An antibody Fv against the prophage regulator AlpA

The starting design was an antibody Fv with no reliably modelled position on its target, the prophage CP4-57 regulatory protein AlpA. All structures described here were generated by computation, and the effects on binding were predicted from them rather than measured.

Target sequence: MGAHEIRERLGGVSRQRAYQITSRPDFPPPVANLAQGKIWHAKDVEAWMIAHDRPLTDTRPLPR

Starting design: VH: EVQLVESGGGLVQPGGSLRLSCAASGFTVSDNLIHWVRQAPGKGLEWVARIDTGEDDTRYADSVKGRFTISADTSKNTAYLQMNSLRAEDTAVYYCAKPNLRPRLPSFDVWGQGTLVTVSS VL: DIQMTQSPSSLSASVGDRVTITCRASQDISYDDLNFFAWYQQKPGKAPKLLIYWGTSLYSGVPSRFSGSGSGTDFTLTISSLQPEDFATYYCQQYFRAPRTFGQGTKVEIK

Computed backbone of the complex, before any changes:
Amino acid sequence: MGAHEIRERLGGVSRQRAYQITSRPDFPPPVANLAQGKIWHAKDVEAWMIAHDRPLTDTRPLPR
Amino acid sequence: EVQLVESGGGLVQPGGSLRLSCAASGFTVSDNLIHWVRQAPGKGLEWVARIDTGEDDTRYADSVKGRFTISADTSKNTAYLQMNSLRAEDTAVYYCAKPNLRPRLPSFDVWGQGTLVTVSS
Amino acid sequence: DIQMTQSPSSLSASVGDRVTITCRASQDISYDDLNFFAWYQQKPGKAPKLLIYWGTSLYSGVPSRFSGSGSGTDFTLTISSLQPEDFATYYCQQYFRAPRTFGQGTKVEIK
């Protein structure tokens, strides 16, 4: 998943806030760096969310 | 050296308010999670609340929802638990605790010494 | 909420004994082969101390006589040879889903 999907999974946070979160030492490392940005394994992000007491159902769709 | 130090406990009447502080040293509160866990006298441990960095997300146990507010002041490297509408069942030792950032360890590896809150008429 | 049930509630043992404590979660607390489960030790008047995390991983500085086993819903703490400093209350915890919940505790006493 990319930064847009992470923003949605975190409840619709801003791009700036998602950048802060994904830059934390305890956030899982990306598995790829593409021209459009970093890519993470969905399961790694979901395990991180569980460990941070964030429900997996807290997803908020964002406009494109 | 990583430490958490609670303060602000005391005796208060039912319906009263109290603010607990959790002063952090050896790490930055804004880069971490702070939890509150309480223990009634002679009883087990009960998770109360946690704050995620930058106050963007807070979670509460149902028993305290609407009465307690967790917050943080990054300039003081301190987390707070504002407790309102206190009840006798809120009587406990209150601990602040944190997970470890490295390695990724969501269990509580650092705890404060605890502060006693007594709610009685 | 996820209930954590410890057994026994208390036990009496002698120095040198092997001690086992069990904890059952009311639902599976695993995800992606990780068990979101910890063991803590608490002595009177002190904060809890972390012993075991991820179900089986020994926390830094914890003596090797402590071990954790199990997965999914059933977990065990073992003390291979009980020492005088191990007389304490032990708590299990799940951190799979908020609210994080603890077992009721197991008090280990001198026989």

Residues are numbered sequentially along each chain, with the binder's marked VH or VL. Each design was made from, and compared with, the best one so far, called the reference.

Proline in place of VH Thr53 left the Fv an equally good binder by prediction. The swap put a rigid ring into CDR-H2, but neither version settled convincingly on AlpA, and the starting design remained the reference.

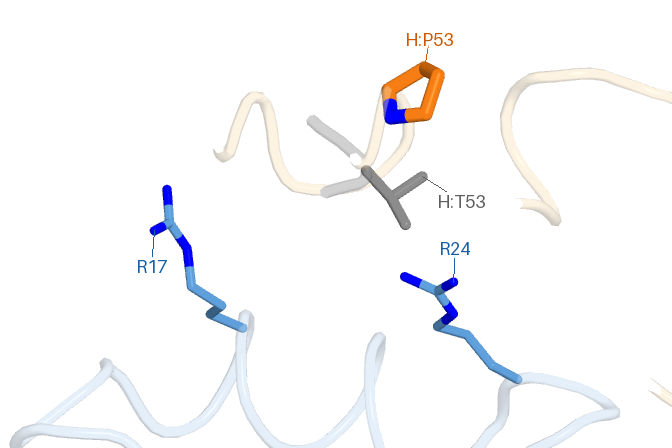
Proline in place of VH Thr53, with the old side chain gray, the new one orange, and target Arg17 and Arg24 blue. Throughout, dashed lines are the polar contacts of just the one model drawn; some don't hold up in repeat predictions, and the text doesn't count them.

With phenylalanine in place of VH Leu33, glutamine in place of VH Leu101 and leucine in place of VH Pro106, the Fv was expected to bind much as before. These changes to CDR-H1 and CDR-H3 left its placement uncertain, and none was kept.

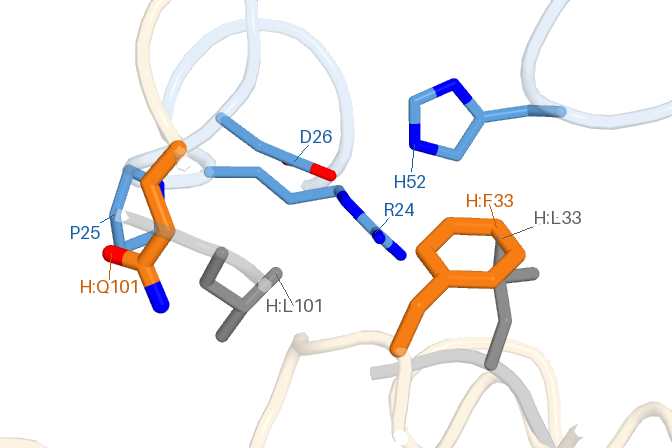
The swaps to VH Gln101 and Phe33, with target Arg24, Pro25, Asp26 and His52.

When histidine was put in place of VH Leu33, glutamine in place of VL Asp32 and methionine in place of VL Phe36, binding was likely to be poorer. The swaps lay in CDR-H1 and CDR-L1, and no dependable contacts were available to explain the decline. They were dropped.

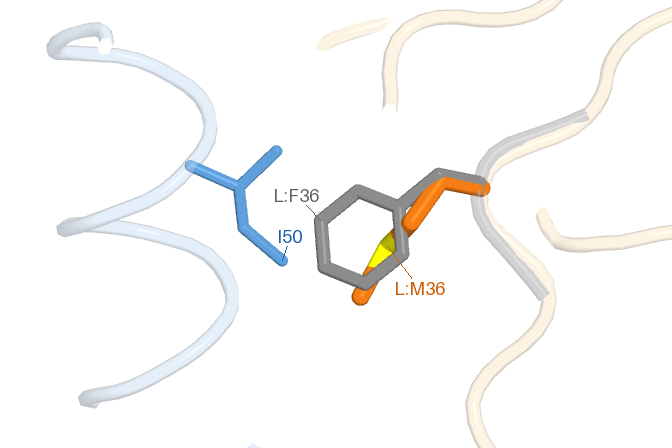
Methionine in place of VL Phe36 near target Ile50, with the old binder laid onto the new pose.

Once alanine stood in place of VH Thr53, histidine in place of VH Pro106 and histidine in place of VL Tyr31, predicted affinity was far higher, and a defined interface appeared. In CDR-L1, VL His31 hydrogen-bonded to target Glu46 and lay against Glu46, Ile50 and Leu56, a mixed patch suited to a small polar ring. VH His106 only grazed target Ala47, Trp48 and Ala51, while VH Ala53 made no lasting contact. The VH swaps may have acted through loop shape, so the credit could not be divided. This design became the reference.

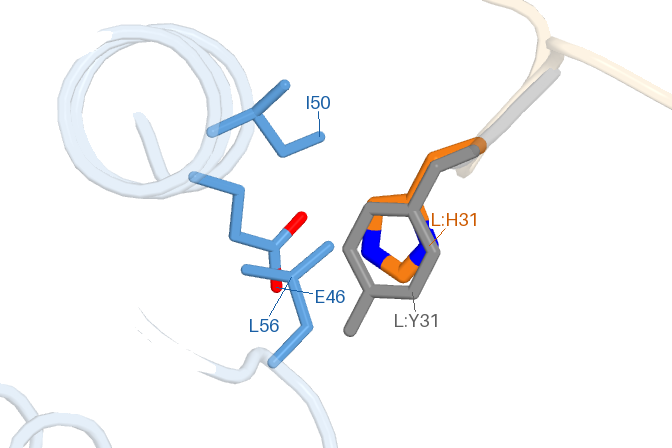
Histidine in place of VL Tyr31 near target Glu46, Ile50 and Leu56, with the old binder laid onto the new pose.

Serine in place of VL Ala98 made the Fv a stronger binder in the model. This CDR-L3 position already bonded to target Asp53 through its backbone, and serine added a side-chain hydrogen bond to the same residue. Pairing a hydroxyl with the carboxylate probably explained the gain, although the backbone of VL Asp32 also acquired a bond to target Lys43. The swap was carried forward.

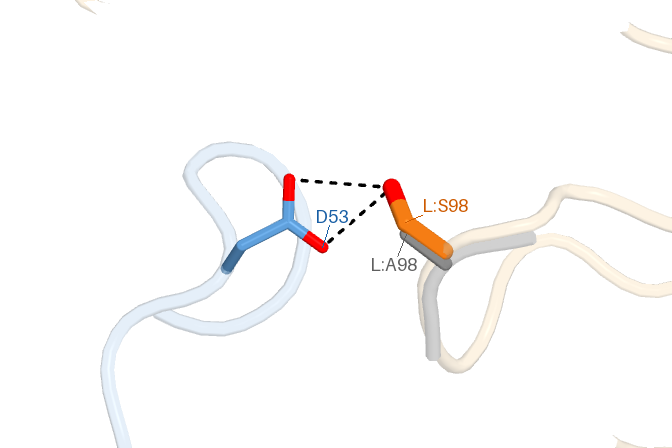
Serine in place of VL Ala98, with target Asp53.

With tyrosine in place of VH Arg104, the Fv was predicted to bind less avidly. The CDR-H3 arginine had formed a salt bridge with target Asp44, despite the nearby positive charge of Lys43. Tyrosine hydrogen-bonded to Asp44 and rested against it and target Pro28, which apparently did not repay the lost charge pairing. Arginine stayed.

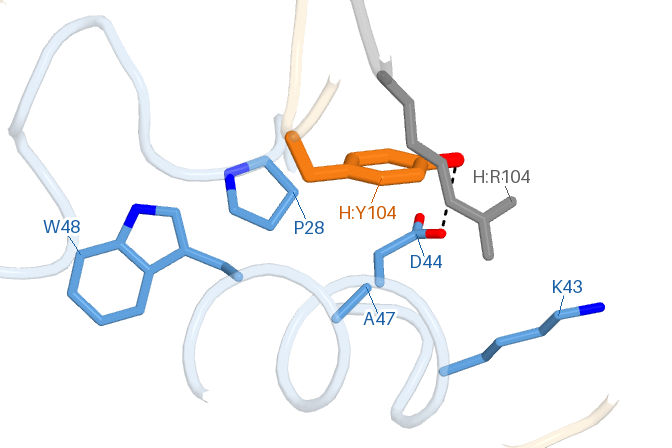
Tyrosine in place of VH Arg104, with target Pro28, Lys43 and Asp44.

When glutamate was put in place of both VH Asp57 and VH Arg104, and threonine in place of VL Ser98, binding was likely to be poorer. VH position 57 brushed target His52 with either acid. VH Glu104 lost the salt bridge and all steady contact, plausibly repelled by target Asp44. VL Thr98 kept the side-chain bond to target Asp53 but not the backbone one. New packing of VH Leu105 against target Ala47 seemed insufficient compensation, and the reference stood.

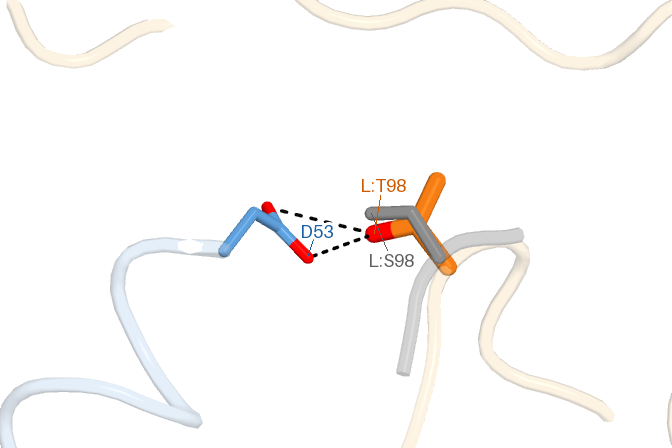
Threonine in place of VL Ser98, with target Asp53.

Once phenylalanine stood in place of VH Asp31, serine in place of VH Pro103 and arginine in place of VL Ser98, computed affinity was higher. In CDR-H1, VH Phe31 met target Pro25 as aspartate had, perhaps offering that ring a better nonpolar partner. VH position 103 had no steady contact before or after. VL Arg98 leaned on target Asp53 without serine's hydrogen bonds, VH Arg59 left Asp53, and VL Asp32 lost its backbone bond to target Lys43. The contacts thus did not readily explain the gain. All three swaps entered the reference.

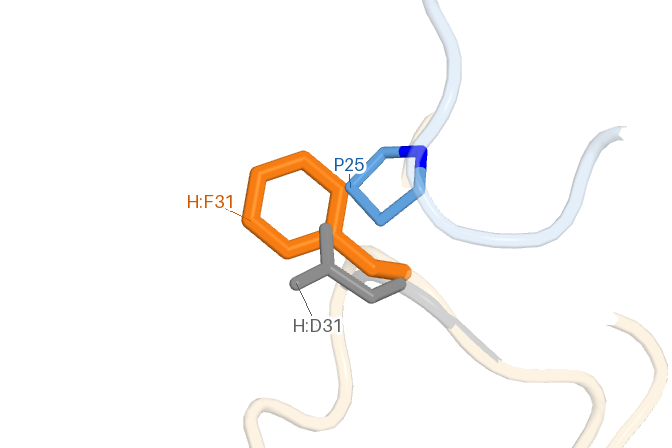
Phenylalanine in place of VH Asp31, with target Pro25.

Asparagine in place of VH Phe31, phenylalanine in place of VH Arg104 and asparagine in place of VL Asp32 left an equally good predicted binder. VH Asn31 still touched target Pro25. VH Phe104 exchanged the salt bridge for packing against target Asp44 and Ala47, and VH Leu101 lost target Trp48. VL Asn32 stayed against target Lys43 and replaced a close approach of like charges with a hydrogen bond to Glu46. Gains and losses may have cancelled, and the reference was retained.

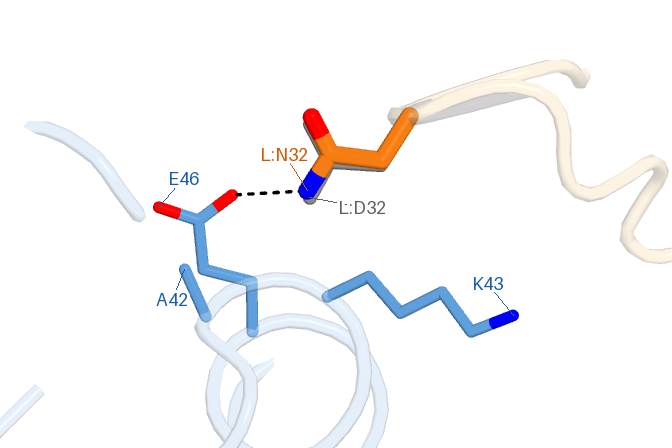
Asparagine in place of VL Asp32, with target Ala42, Lys43 and Glu46.

With valine in place of VH Leu33, glutamine in place of VL Asp32 and tyrosine in place of VL Phe96, the Fv was expected to bind far less avidly. Leucine had fitted against target Ala51 and His52, whereas the shorter valine only skimmed Arg24 and His52. VH Arg102 lost its hold on target Phe27 and Pro29, and VL Arg100 its bond to the backbone of target Ile50. Since VL Gln32 bonded to target Glu46 and VL Tyr96 still met Ile50, suspicion fell on valine, though it was not tested alone. Nothing was kept.

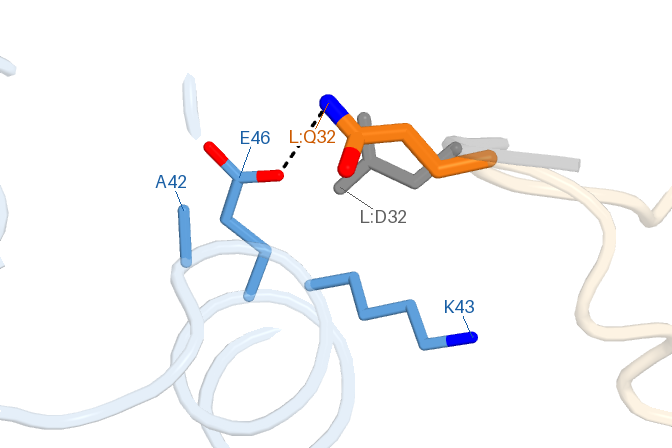
Glutamine in place of VL Asp32, with target Ala42, Lys43 and Glu46.

When tyrosine was put in place of VL Phe96 and serine in place of both VL Arg97 and VL Arg98, binding was likely to be comparable. Either aromatic ring covered target Ile50. VL Ser97 came marginally into touch with target Asp53, VL Ser98 restored its hydrogen bonds there, and VH Arg59 returned to the same aspartate. These added contacts brought no evident advantage, and the reference was unchanged.

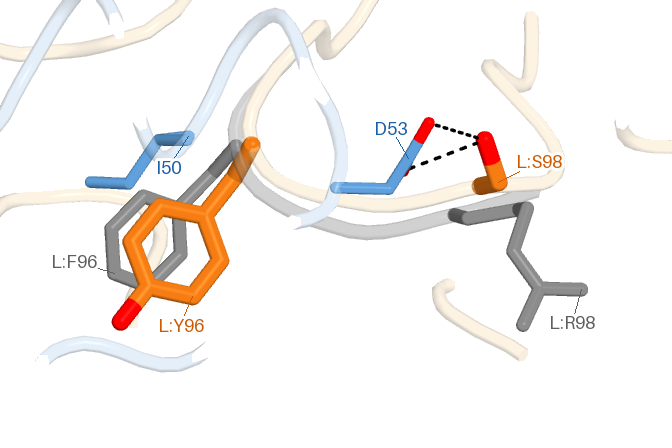
The swaps to VL Ser98 and Tyr96, with target Ile50 and Asp53.

Once aspartate stood in place of VH Asn100, asparagine in place of VL Asp32 and tyrosine in place of VL Phe96, modelled affinity was essentially unchanged. VH position 100 made no persistent contact either way, and VL Tyr96 preserved the packing on target Ile50. VL Asn32 again traded a like charge near target Glu46 for a hydrogen bond, without net benefit, suggesting that the repulsion cost little. The swaps were set aside.

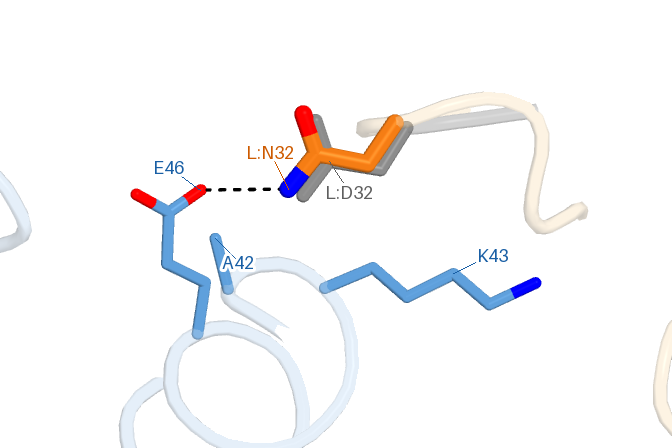
Asparagine in place of VL Asp32, beside target Ala42, Lys43 and Glu46.

Glycine in place of VH Asp52, serine in place of VH Leu101 and asparagine in place of VH Arg104 left a far weaker predicted binder. On the target, the aspartate had paired with Arg24 and hydrogen-bonded to His52, the leucine had nestled among Asp26, Trp48 and Ala51, and the arginine had paired with Asp44. Removing charged and nonpolar anchors together probably explained why the Fv no longer had a definite placement. The design was discarded.

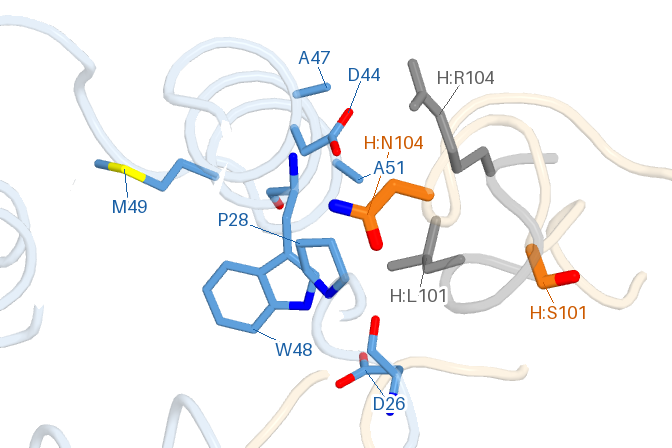
The swaps to VH Asn104 and Ser101, laid onto the reference pose, with target Asp26, Asp44, Trp48 and Ala51.

With histidine in place of VH Arg102, leucine in place of VL Asp32 and threonine in place of VL Phe36, the Fv was predicted to bind far less avidly. VH His102 kept arginine's bond to the backbone of target Phe27 and added others at Pro25 and Asp26. VL Leu32 lay against target Lys43 and Glu46, bonding to Lys43 through its backbone. VL Thr36, however, lost phenylalanine's contact with target Ala47 and Ile50. Uncovering that nonpolar patch may have outweighed the additions, even with VL Trp54 now reaching Ala47, but the swaps were not separated. The reference stood.

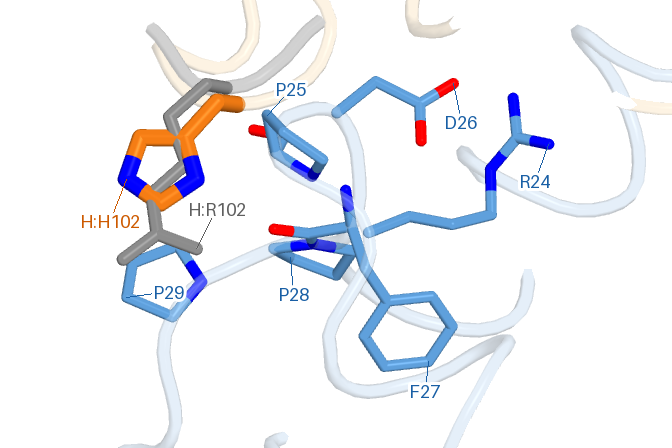
Histidine in place of VH Arg102, with the target loop from Arg24 to Pro29.

When methionine was put in place of VH Arg50, binding was likely to be poorer. This CDR-H2 arginine had bonded to the backbone of target His52 and formed a salt bridge with Asp53, whereas uncharged methionine merely rested on His52. VL Arg100 also lost its bridge to Asp53. VH Arg59 took up a bridge of its own there, apparently an incomplete substitute, and the swap was dropped.

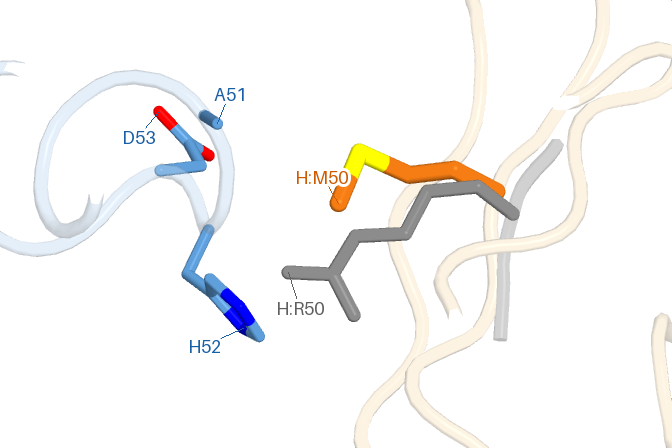
Methionine in place of VH Arg50, with target Ala51, His52 and Asp53.

Once isoleucine stood in place of VH Phe31, tyrosine in place of VL Leu34 and histidine in place of VL Arg98, computed affinity was far lower. Leucine had only grazed target Lys43 and Ala47, while the larger VL Tyr34 pressed against both and hydrogen-bonded to Asp44. But the Fv shifted, and VH Ile31 and VL His98 scarcely reached target Pro25 and Asp53, respectively. VH Leu33 lost target Ala51, VH Asp52 its bond to His52, and VH Leu101 its contact with Trp48. A local gain may have disturbed the wider fit, and none of the swaps was kept.

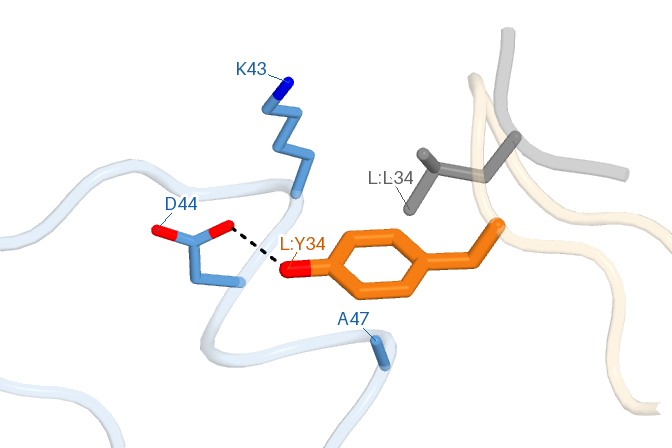
Tyrosine in place of VL Leu34, with target Lys43, Asp44 and Ala47.

Glutamate in place of VH Leu33 left the Fv a far weaker binder by prediction. Leucine had sat against target Ala51 and His52, and with glutamate the complex had no reliable arrangement at all. The likely cause was the cost of burying a charge where a nonpolar side chain had fitted. Leucine stayed.

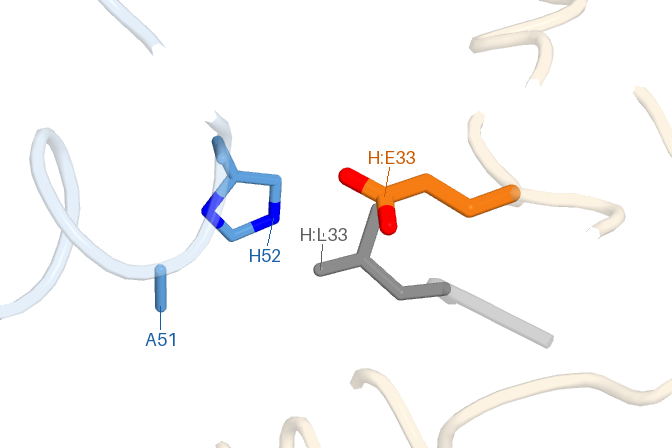
Glutamate in place of VH Leu33, with target Ala51 and His52.

The best design overall was the eighth, which differed from the start by VH Phe31, Ala53, Ser103 and His106 and by VL His31 and Arg98. It was predicted to bind far better than the starting design, although its interface was modelled with only moderate confidence.

Final design: VH: EVQLVESGGGLVQPGGSLRLSCAASGFTVSFNLIHWVRQAPGKGLEWVARIDAGEDDTRYADSVKGRFTISADTSKNTAYLQMNSLRAEDTAVYYCAKPNLRSRLHSFDVWGQGTLVTVSS VL: DIQMTQSPSSLSASVGDRVTITCRASQDISHDDLNFFAWYQQKPGKAPKLLIYWGTSLYSGVPSRFSGSGSGTDFTLTISSLQPEDFATYYCQQYFRRPRTFGQGTKVEIK

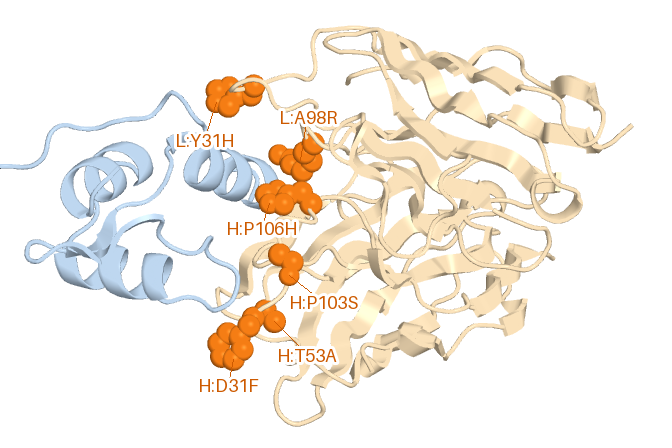
The whole final complex, with AlpA pale blue, the Fv pale orange and side chains that differ from the start as orange spheres.

The predictions favored a binder that covered the nonpolar face of the target helix at Ala47, Trp48, Ile50 and Ala51. Leucines at VH 33 and 101 and aromatic rings at VL 36 and 96 did this, with tyrosine apparently acceptable at VL 96. VH His106 lay on target Ala47, and VL His31 combined packing with a hydrogen bond to target Glu46. VH Phe31 and Arg102 held the target loop around Pro25.

Around this core, the predictions favored complementary charges: VH Arg50 and VL Arg100 for target Asp53, VH Arg104 for Asp44, VH Asp52 for Arg24, and VH Glu55 for Arg17 and Arg24. At VL 98, serine was preferred to alanine, and arginine also served. Single swaps argued against an acid at VH 33, methionine at VH 50 and tyrosine at VH 104, although phenylalanine at 104 was tolerated alongside other changes. Combined swaps warned, less specifically, against shrinking the nonpolar anchors or enlarging VL 34. Extra hydrogen bonds did not rescue predicted binding when core packing was lost.